Interviewer: The target is an ArsR family DNA-binding transcriptional regulator from Actinomycetospora, or possibly one domain of it: MDDELSRAFAALADPIRRDIVARLTADDMTVTELAAHHAVSLQAVSKHLRVLEAAGLISRRRDGQQRWAHLEVDVFDLLTGWIDTYRRRAELRHQRLDDVLRRQP

The starting design is an 83-residue minibinder: HIMSLDELRDFLIEILEYYRKNKKKGFSKEEVEDLLKKVEEYEKELKKIEKDPNVDKPYIIPLSILIELLKAILEVFLEKISS

Predicted structure:
């Protein structure tokens, strides 16, 4: 379970992949549409989609000549789950993160 | 004031509840802009912490990624409202 969240966050370390996921939250999109939002090639978008698909965040399908991406996760559930996991790790370590956050008025 | 992780969680849940309550109705531009402002304030606080050499950065970096994703989602919502 935590491995899936870790893979998701590794895949989302890239700002282009974060934007792709953000756009897919609204609707499925084609590779051509995603490339139009970025100053990158169709090839670069396809590479990003492979990384996102390998992490389990999206699926891809072909419909005729169009290549579609679909978000497989509820992004807000992902965000909430990650916050809870991260908070639990901080509590086990106790001193590091919460103490620093509190010390900075 | 720097937000704790509990405060961040409560803030995120508030945004999620607001999103779920209003997604069929849609969000006004002003509502999305207000949420973006709050997310940006938290991002600024995290960046101060990231610059502190005494902070163990592996615990901060995943949180920064999460905040940037939330910001990106809200920016897309704003774009759709404006189109």
């Amino acid at each position: 379970m935590d491995d899936e969240l870790s893979r998701a966050f590794a895949a989302l370390a890239d700002p282009i992949r974060r934007d792709i996921v953000a756009r897919l939250t609204a609707d499925d999109m084609t590779v051509t549409e995603l490339a139009a939002h970025h100053a990158v090639s169709l090839q670069a978008v396809s590479k990003h989609l492979r990384v996102l698909e390998a992490a389990g965040l999206i699926s891809r399908r072909r419909d005729g000549q169009q290549r579609w991406a679909h978000l497989e996760v509820d992004v807000f559930d992902l965000l909430t789950g990650w916050i809870d996991t991260y908070r639990r790790r901080a509590e086990l370590r106790h001193q590091r993160l919460d103490d620093v956050l509190r010390r900075q008025p | 004031h720097i937000m704790s992780l509990d405060e961040l969680r409560d803030f995120l849940i508030e945004i999620l509840e607001y999103y779920r309550k209003n997604k069929k109705k849609g969000f006004s531009k002003e509502e999305v802009e207000d949420l973006l402002k709050k997310v940006e304030e938290y991002e600024k606080e995290l960046k101060k912490i990231e610059k502190d050499p005494n902070v163990d950065k592996p615990y901060i970096i995943p949180l920064s990624i999460l905040i940037e994703l939330l910001k990106a989602i809200l920016e897309v919502f704003l774009e759709k409202i404006s189109s």

Where does it sit?

Designer: On a mostly helical site. The target offers nonpolar residues, including F9, L12, V75, F76, L79 and W82, alongside charged R18, R23 and D27. The binder meets them with its first and third helices. Every structure and outcome here is a computational prediction, not a measurement.

Interviewer: What happens with L69->E + A72->L in the binder's third helix?

Designer: L69 rests against target R18, V21 and V75, and A72 grazes target A22. The candidate ranks far worse, with no reliable placement on the target. Burying a charge or crowding A22 could each be responsible.

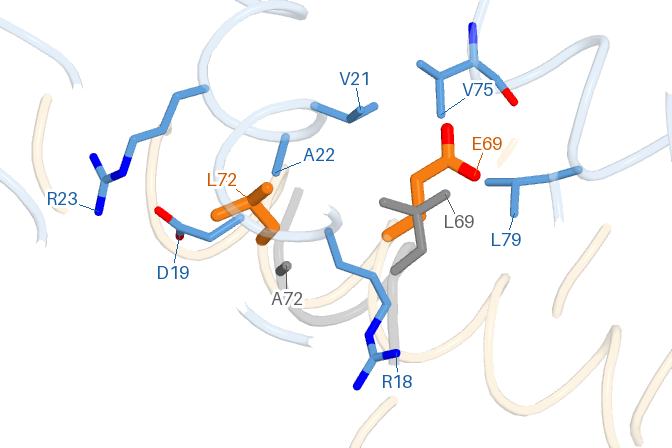
L69->E + A72->L overlaid on the earlier pose near target R18, V21, A22 and V75, with old side chains gray, new ones orange and target residues blue. In every panel, a dashed line is a polar contact in that particular model; some don't hold up in repeat predictions, and the text doesn't count them.

Interviewer: And R20->Q + F77->Y?

Designer: R20, in the first helix, forms a salt bridge with target D77, while F77, in the third, brushes target T25. This ranks better and becomes the current lead. Q20 lies against target F76, Y77 has no lasting contact, and binder I13 now reaches target I83. The salt bridge appears dispensable, though neither mutation can take sole credit.

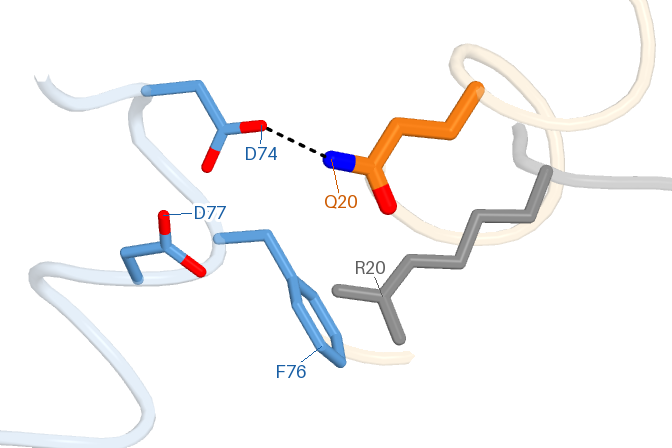
R20->Q beside target D74, F76 and D77.

Interviewer: What about A72->S alone?

Designer: The alanine lightly touches target R18 and A22. Serine ranks worse, and only skims A22. Its hydroxyl may be hard to accommodate in a close gap, and serine also favors helices less than alanine does.

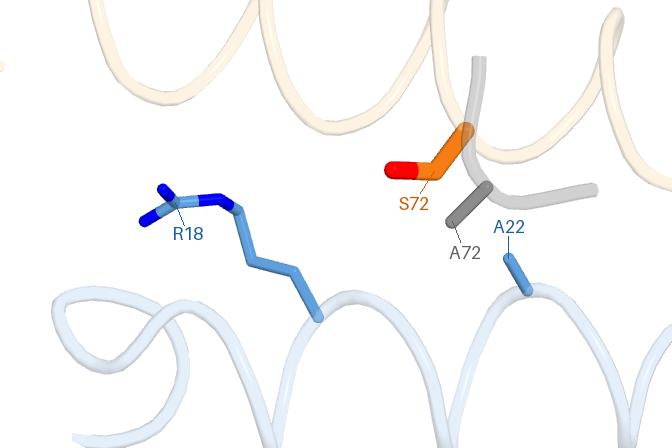
A72->S near target R18 and A22.

Interviewer: How does L46->H fare?

Designer: L46 sits in the second helix, with no regular target contact. The ranking is worse. Histidine makes none either, although binder D6 gains a hydrogen bond to target Y86. The contacts don't explain the drop; perhaps leucine supports the binder's fold.

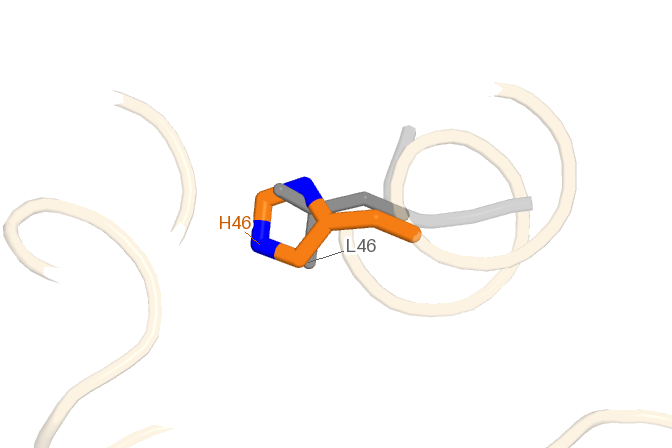
L46->H, with no target residue close enough to draw.

Interviewer: Take Y59->W + A72->M.

Designer: Y59, early in the third helix, leans on target Y86 and R89 and hydrogen-bonds to R89. A72 just reaches target R18 and A22. The pair ranks far worse. W59 keeps only Y86, while M72 presses on target R18 and D19. Losing the R89 interaction may hurt, as may extra bulk at 72.

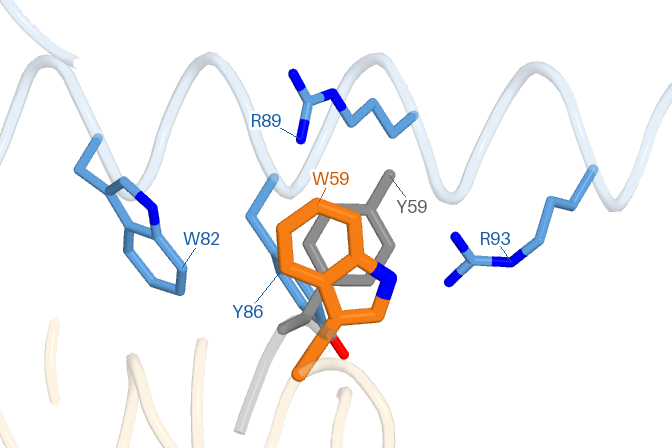
Y59->W near target W82, Y86 and R89.

Interviewer: What does I65->V + L66->F do?

Designer: Midway along the third helix, I65 covers target F9, L12 and A13, and L66 meets target F9 and L79. The candidate ranks worse. V65 trades A13 for target W82, and F66 trades F9 for target I83. Both remain hydrophobic, so shape is the likely problem.

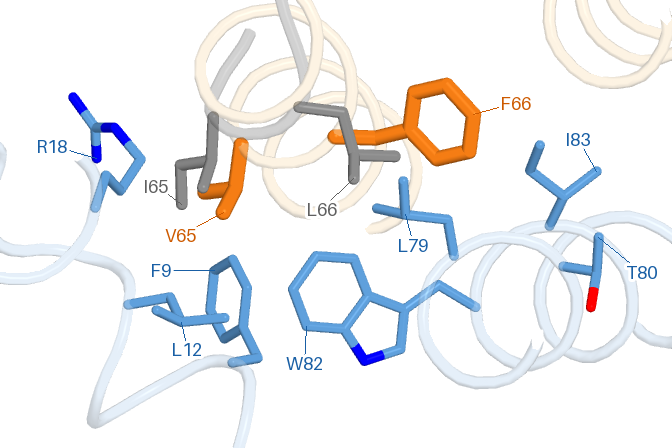
I65->V + L66->F among target F9, L12, L79, W82 and I83.

Interviewer: And I65->M + L66->F?

Designer: These replace the same two residues around target F9, and again rank worse. M65 retains all of isoleucine's partners, while F66 once more leaves F9 for I83. That casts suspicion on the rigid phenylalanine, although no candidate isolates it.

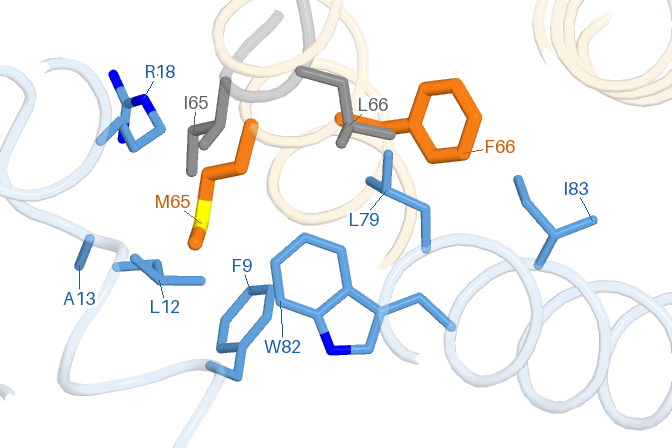
I65->M + L66->F among target F9, L12, A13, L79 and I83.

Interviewer: How about L12->M + P62->Q?

Designer: In the current lead, binder L12, on the first helix, has no consistent target contact. P62, on the third, sits against target F9 and W82. The combination ranks better, so both mutations carry forward. M12 reaches target L79, and Q62 keeps both aromatic partners. Methionine's reach may help, or replacing proline may steady the helix.

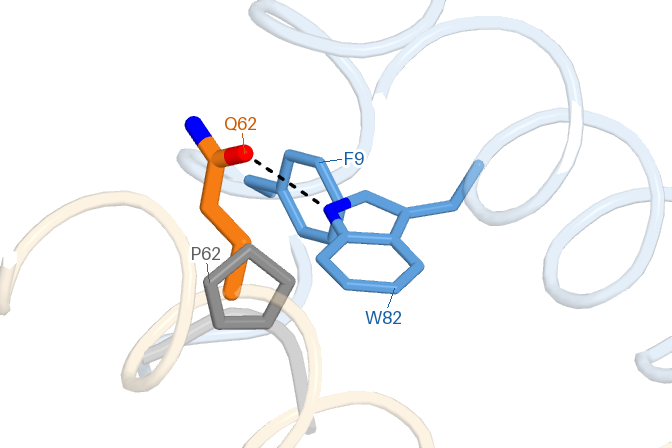
P62->Q beside target F9 and W82.

Interviewer: What does L46->H do in this background?

Designer: L46 still lies away from the target, and the mutation still ranks worse. Histidine touches no target residue, but binder M12 loses target L79 and binder L66 loses target L78. That suggests an indirect effect through the packing of the binder's helices.

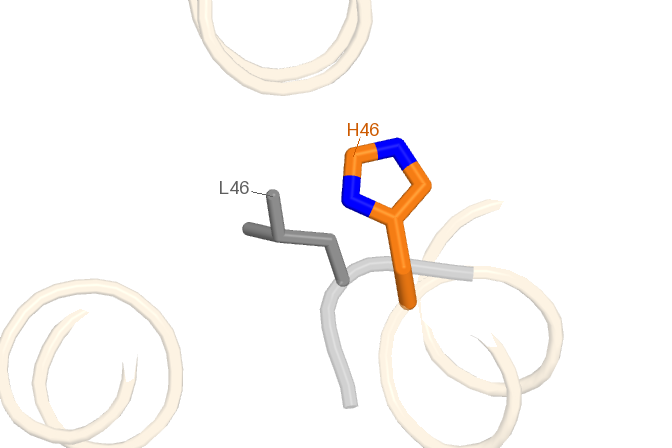
L46->H, with no target residue near enough to show.

Interviewer: What comes of I73->R?

Designer: I73, on the third helix, nestles against target A22, T25 and V75. Arginine ranks worse. It touches target T25 and F76 and forms a salt bridge with target D74, but gives up A22 and V75. An exposed ion pair probably cannot repay that lost nonpolar packing.

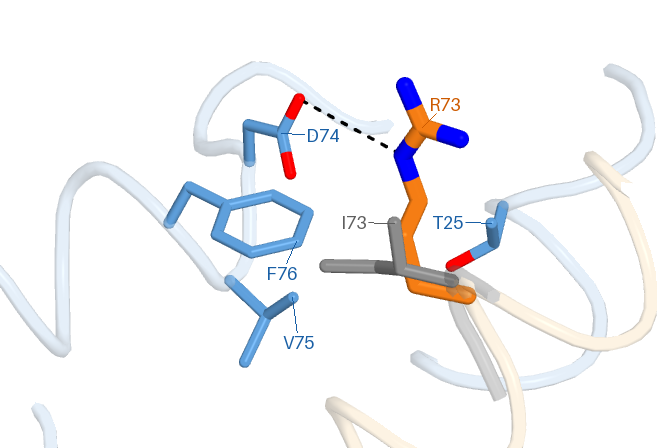
I73->R near target T25, D74, V75 and F76, with the old binder overlaid on the new pose.

Interviewer: And L69->Q + L70->V?

Designer: L69 contacts target L12, R18, V21 and V75, while L70 only grazes target V75 and L79. The ranking is about level, and the current lead stays. Q69 keeps all four partners and hydrogen-bonds to the backbone of R18, and V70 meets target F76. Position 69 seems to tolerate a neutral polar group that finds a partner.

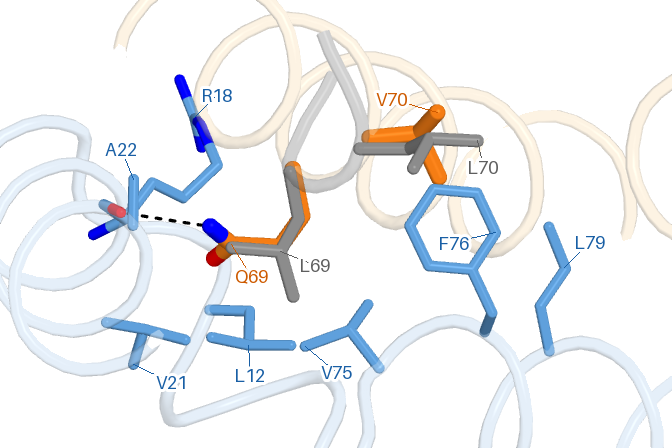
L69->Q + L70->V among target L12, R18, V21, V75 and F76.

Interviewer: Consider K23->E + A72->E.

Designer: K23, in the first helix, pairs with target D74, and A72 skims target A22. This candidate ranks far worse and yields no dependable pose. E23 would presumably repel D74, and E72 would force a larger, charged group into a narrow space.

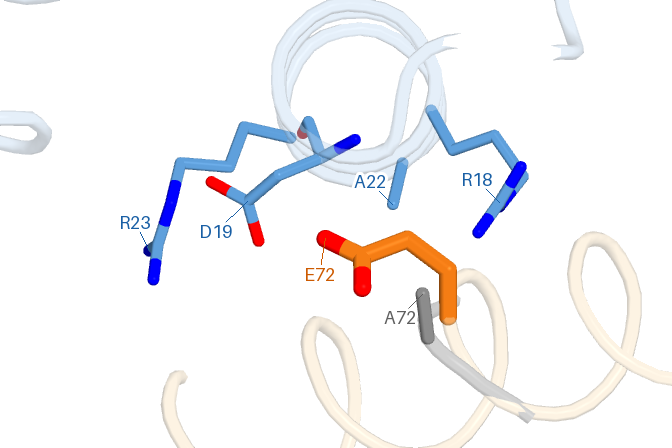
A72->E overlaid on the earlier pose near target R18, D19, A22 and R23.

Interviewer: What about L69->F?

Designer: The leucine sits among target L12, R18, V21 and V75. Phenylalanine ranks worse. It keeps those and adds target L79, but the pose shifts, and binder M12 loses L79 while binder L5 loses target Y86. The ring may be too bulky to fit without moving the whole binder.

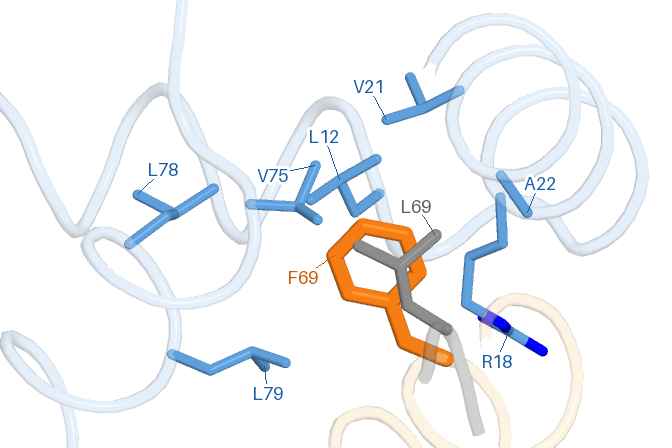
L69->F among target L12, R18, V21, V75 and L79.

Interviewer: Where does L5->Y + L16->E land?

Designer: On the binder's first helix, L5 touches target Y86, and L16 covers target F76 and L79. Together the mutations rank worse. Y5 keeps Y86. E16 keeps F76 and hydrogen-bonds to target T80, but loses L79. A charge on that nonpolar surface is the likelier cost, though tyrosine may contribute.

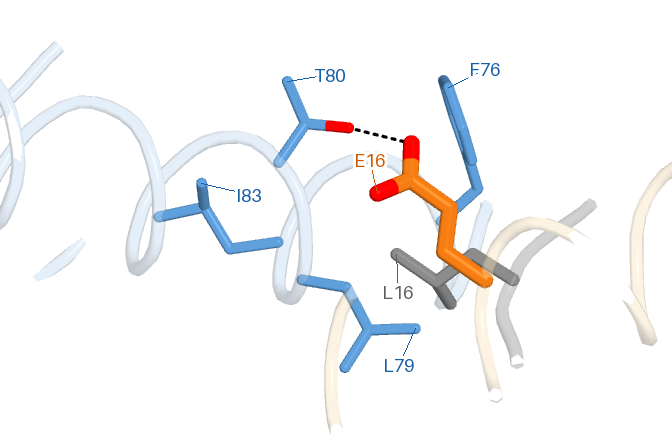
L16->E near target F76, L79 and T80.

Interviewer: And M12->L + L66->R?

Designer: M12 rests on target L79, and L66 is surrounded by target F9, L78, L79 and W82. The result ranks far worse, with no trustworthy pose. Earlier leads dock with leucine at 12, so the chief suspect is arginine's charge in that hydrophobic cluster.

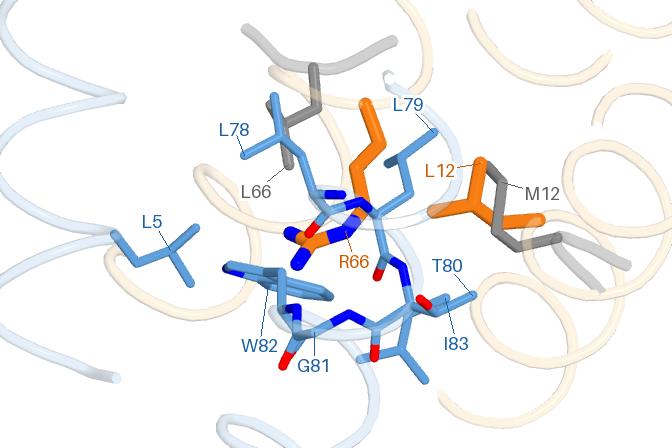
M12->L + L66->R overlaid on the earlier pose near target L78, L79 and W82.

Interviewer: How does Q62->I + A72->V turn out?

Designer: Q62 lies against target F9 and W82, and A72 is just in reach of target A22. It ranks far worse, and the complex cannot be placed with confidence. Both new residues branch close to the backbone, which may crowd either spot, but their effects can't be separated.

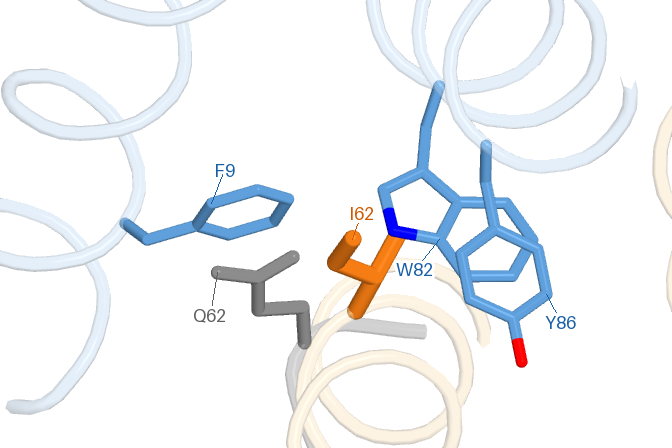
Q62->I overlaid on the earlier pose near target F9, W82 and Y86.

Interviewer: What about I65->L + A72->Q?

Designer: I65 spans target F9, L12 and A13, and A72 brushes target A22. This ranks far worse. L65 loses target L12, Q72 leans on target R18 and hydrogen-bonds to it, and the binder shifts. Every replacement at 72 is larger than alanine and appears in a candidate that ranks worse, which suggests little room there.

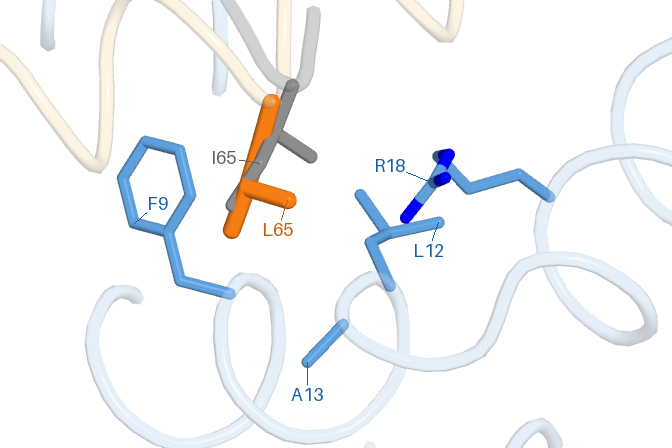
I65->L near target F9, L12 and A13.

Interviewer: And L69->Y + Y77->A?

Designer: L69 fills the space between target L12, R18, V21 and V75, while Y77 has no stable target contact. The candidate ranks far worse, without a credible pose. Tyrosine may overfill position 69, as phenylalanine seems to, though losing Y77 could also unsettle the binder.

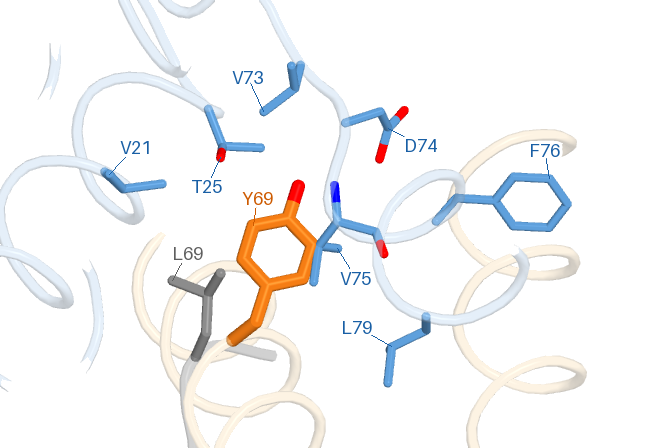
L69->Y overlaid on the earlier pose near target V21, T25, V75 and L79.

Interviewer: What does P58->F do?

Designer: P58, near the start of the third helix, makes no sustained contact with the target. The mutation ranks better and joins the current lead. F58 makes none either, so the contacts don't explain the gain. A change in the binder's own packing is one possibility.

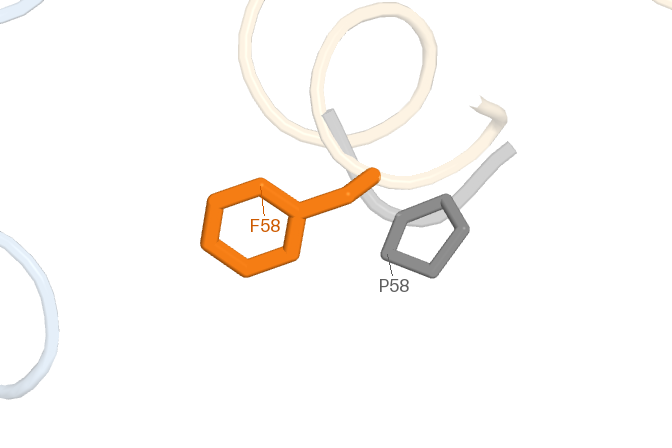
P58->F, with no target residue close enough to draw.

Interviewer: Which design is best overall?

Designer: The one carrying L12->M + R20->Q + P58->F + P62->Q + F77->Y. It ranks far better than the start, and its predicted interface is confident. Its sequence is: HIMSLDELRDFMIEILEYYQKNKKKGFSKEEVEDLLKKVEEYEKELKKIEKDPNVDKFYIIQLSILIELLKAILEVYLEKISS

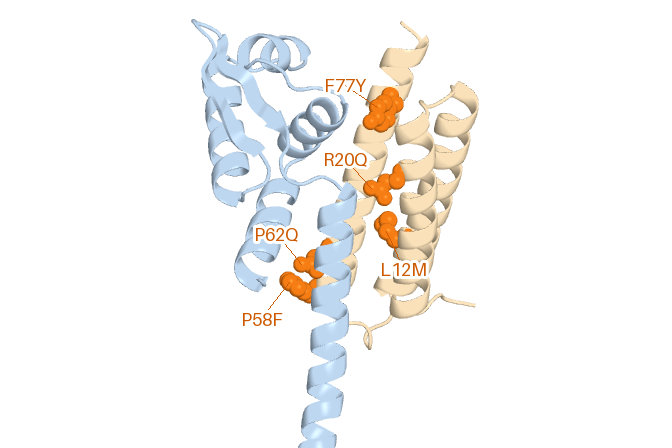
The whole final complex, with the target pale blue, the binder pale orange and side chains that differ from the start as orange spheres.

Interviewer: So what does this target want from a binder?

Designer: The predictions favor closely fitted, mostly aliphatic side chains along the third helix: I65 and L66 around target F9, L69 by target V21 and V75, and I73 by target A22 and V75. Glutamine at 69 is tolerated alongside V70. Position 72 does best as alanine. From the first helix, M12, I13 and L16 cover target L79, I83 and F76.

Around that core, the best design sets Q20 against target F76, hydrogen-bonds Q62 to target W82, and lays Y59 against target W82, Y86 and R89. Binder D56, E79 and K80 form salt bridges with target R89, R23 and D27, though no candidate varies them. Away from the interface, L46 and F58 are favored.

The predictions argue against anything larger at 72, aromatic rings at 69 and probably 66, and charges in the nonpolar core. Here, a new hydrogen bond or salt bridge does not appear to make up for lost packing.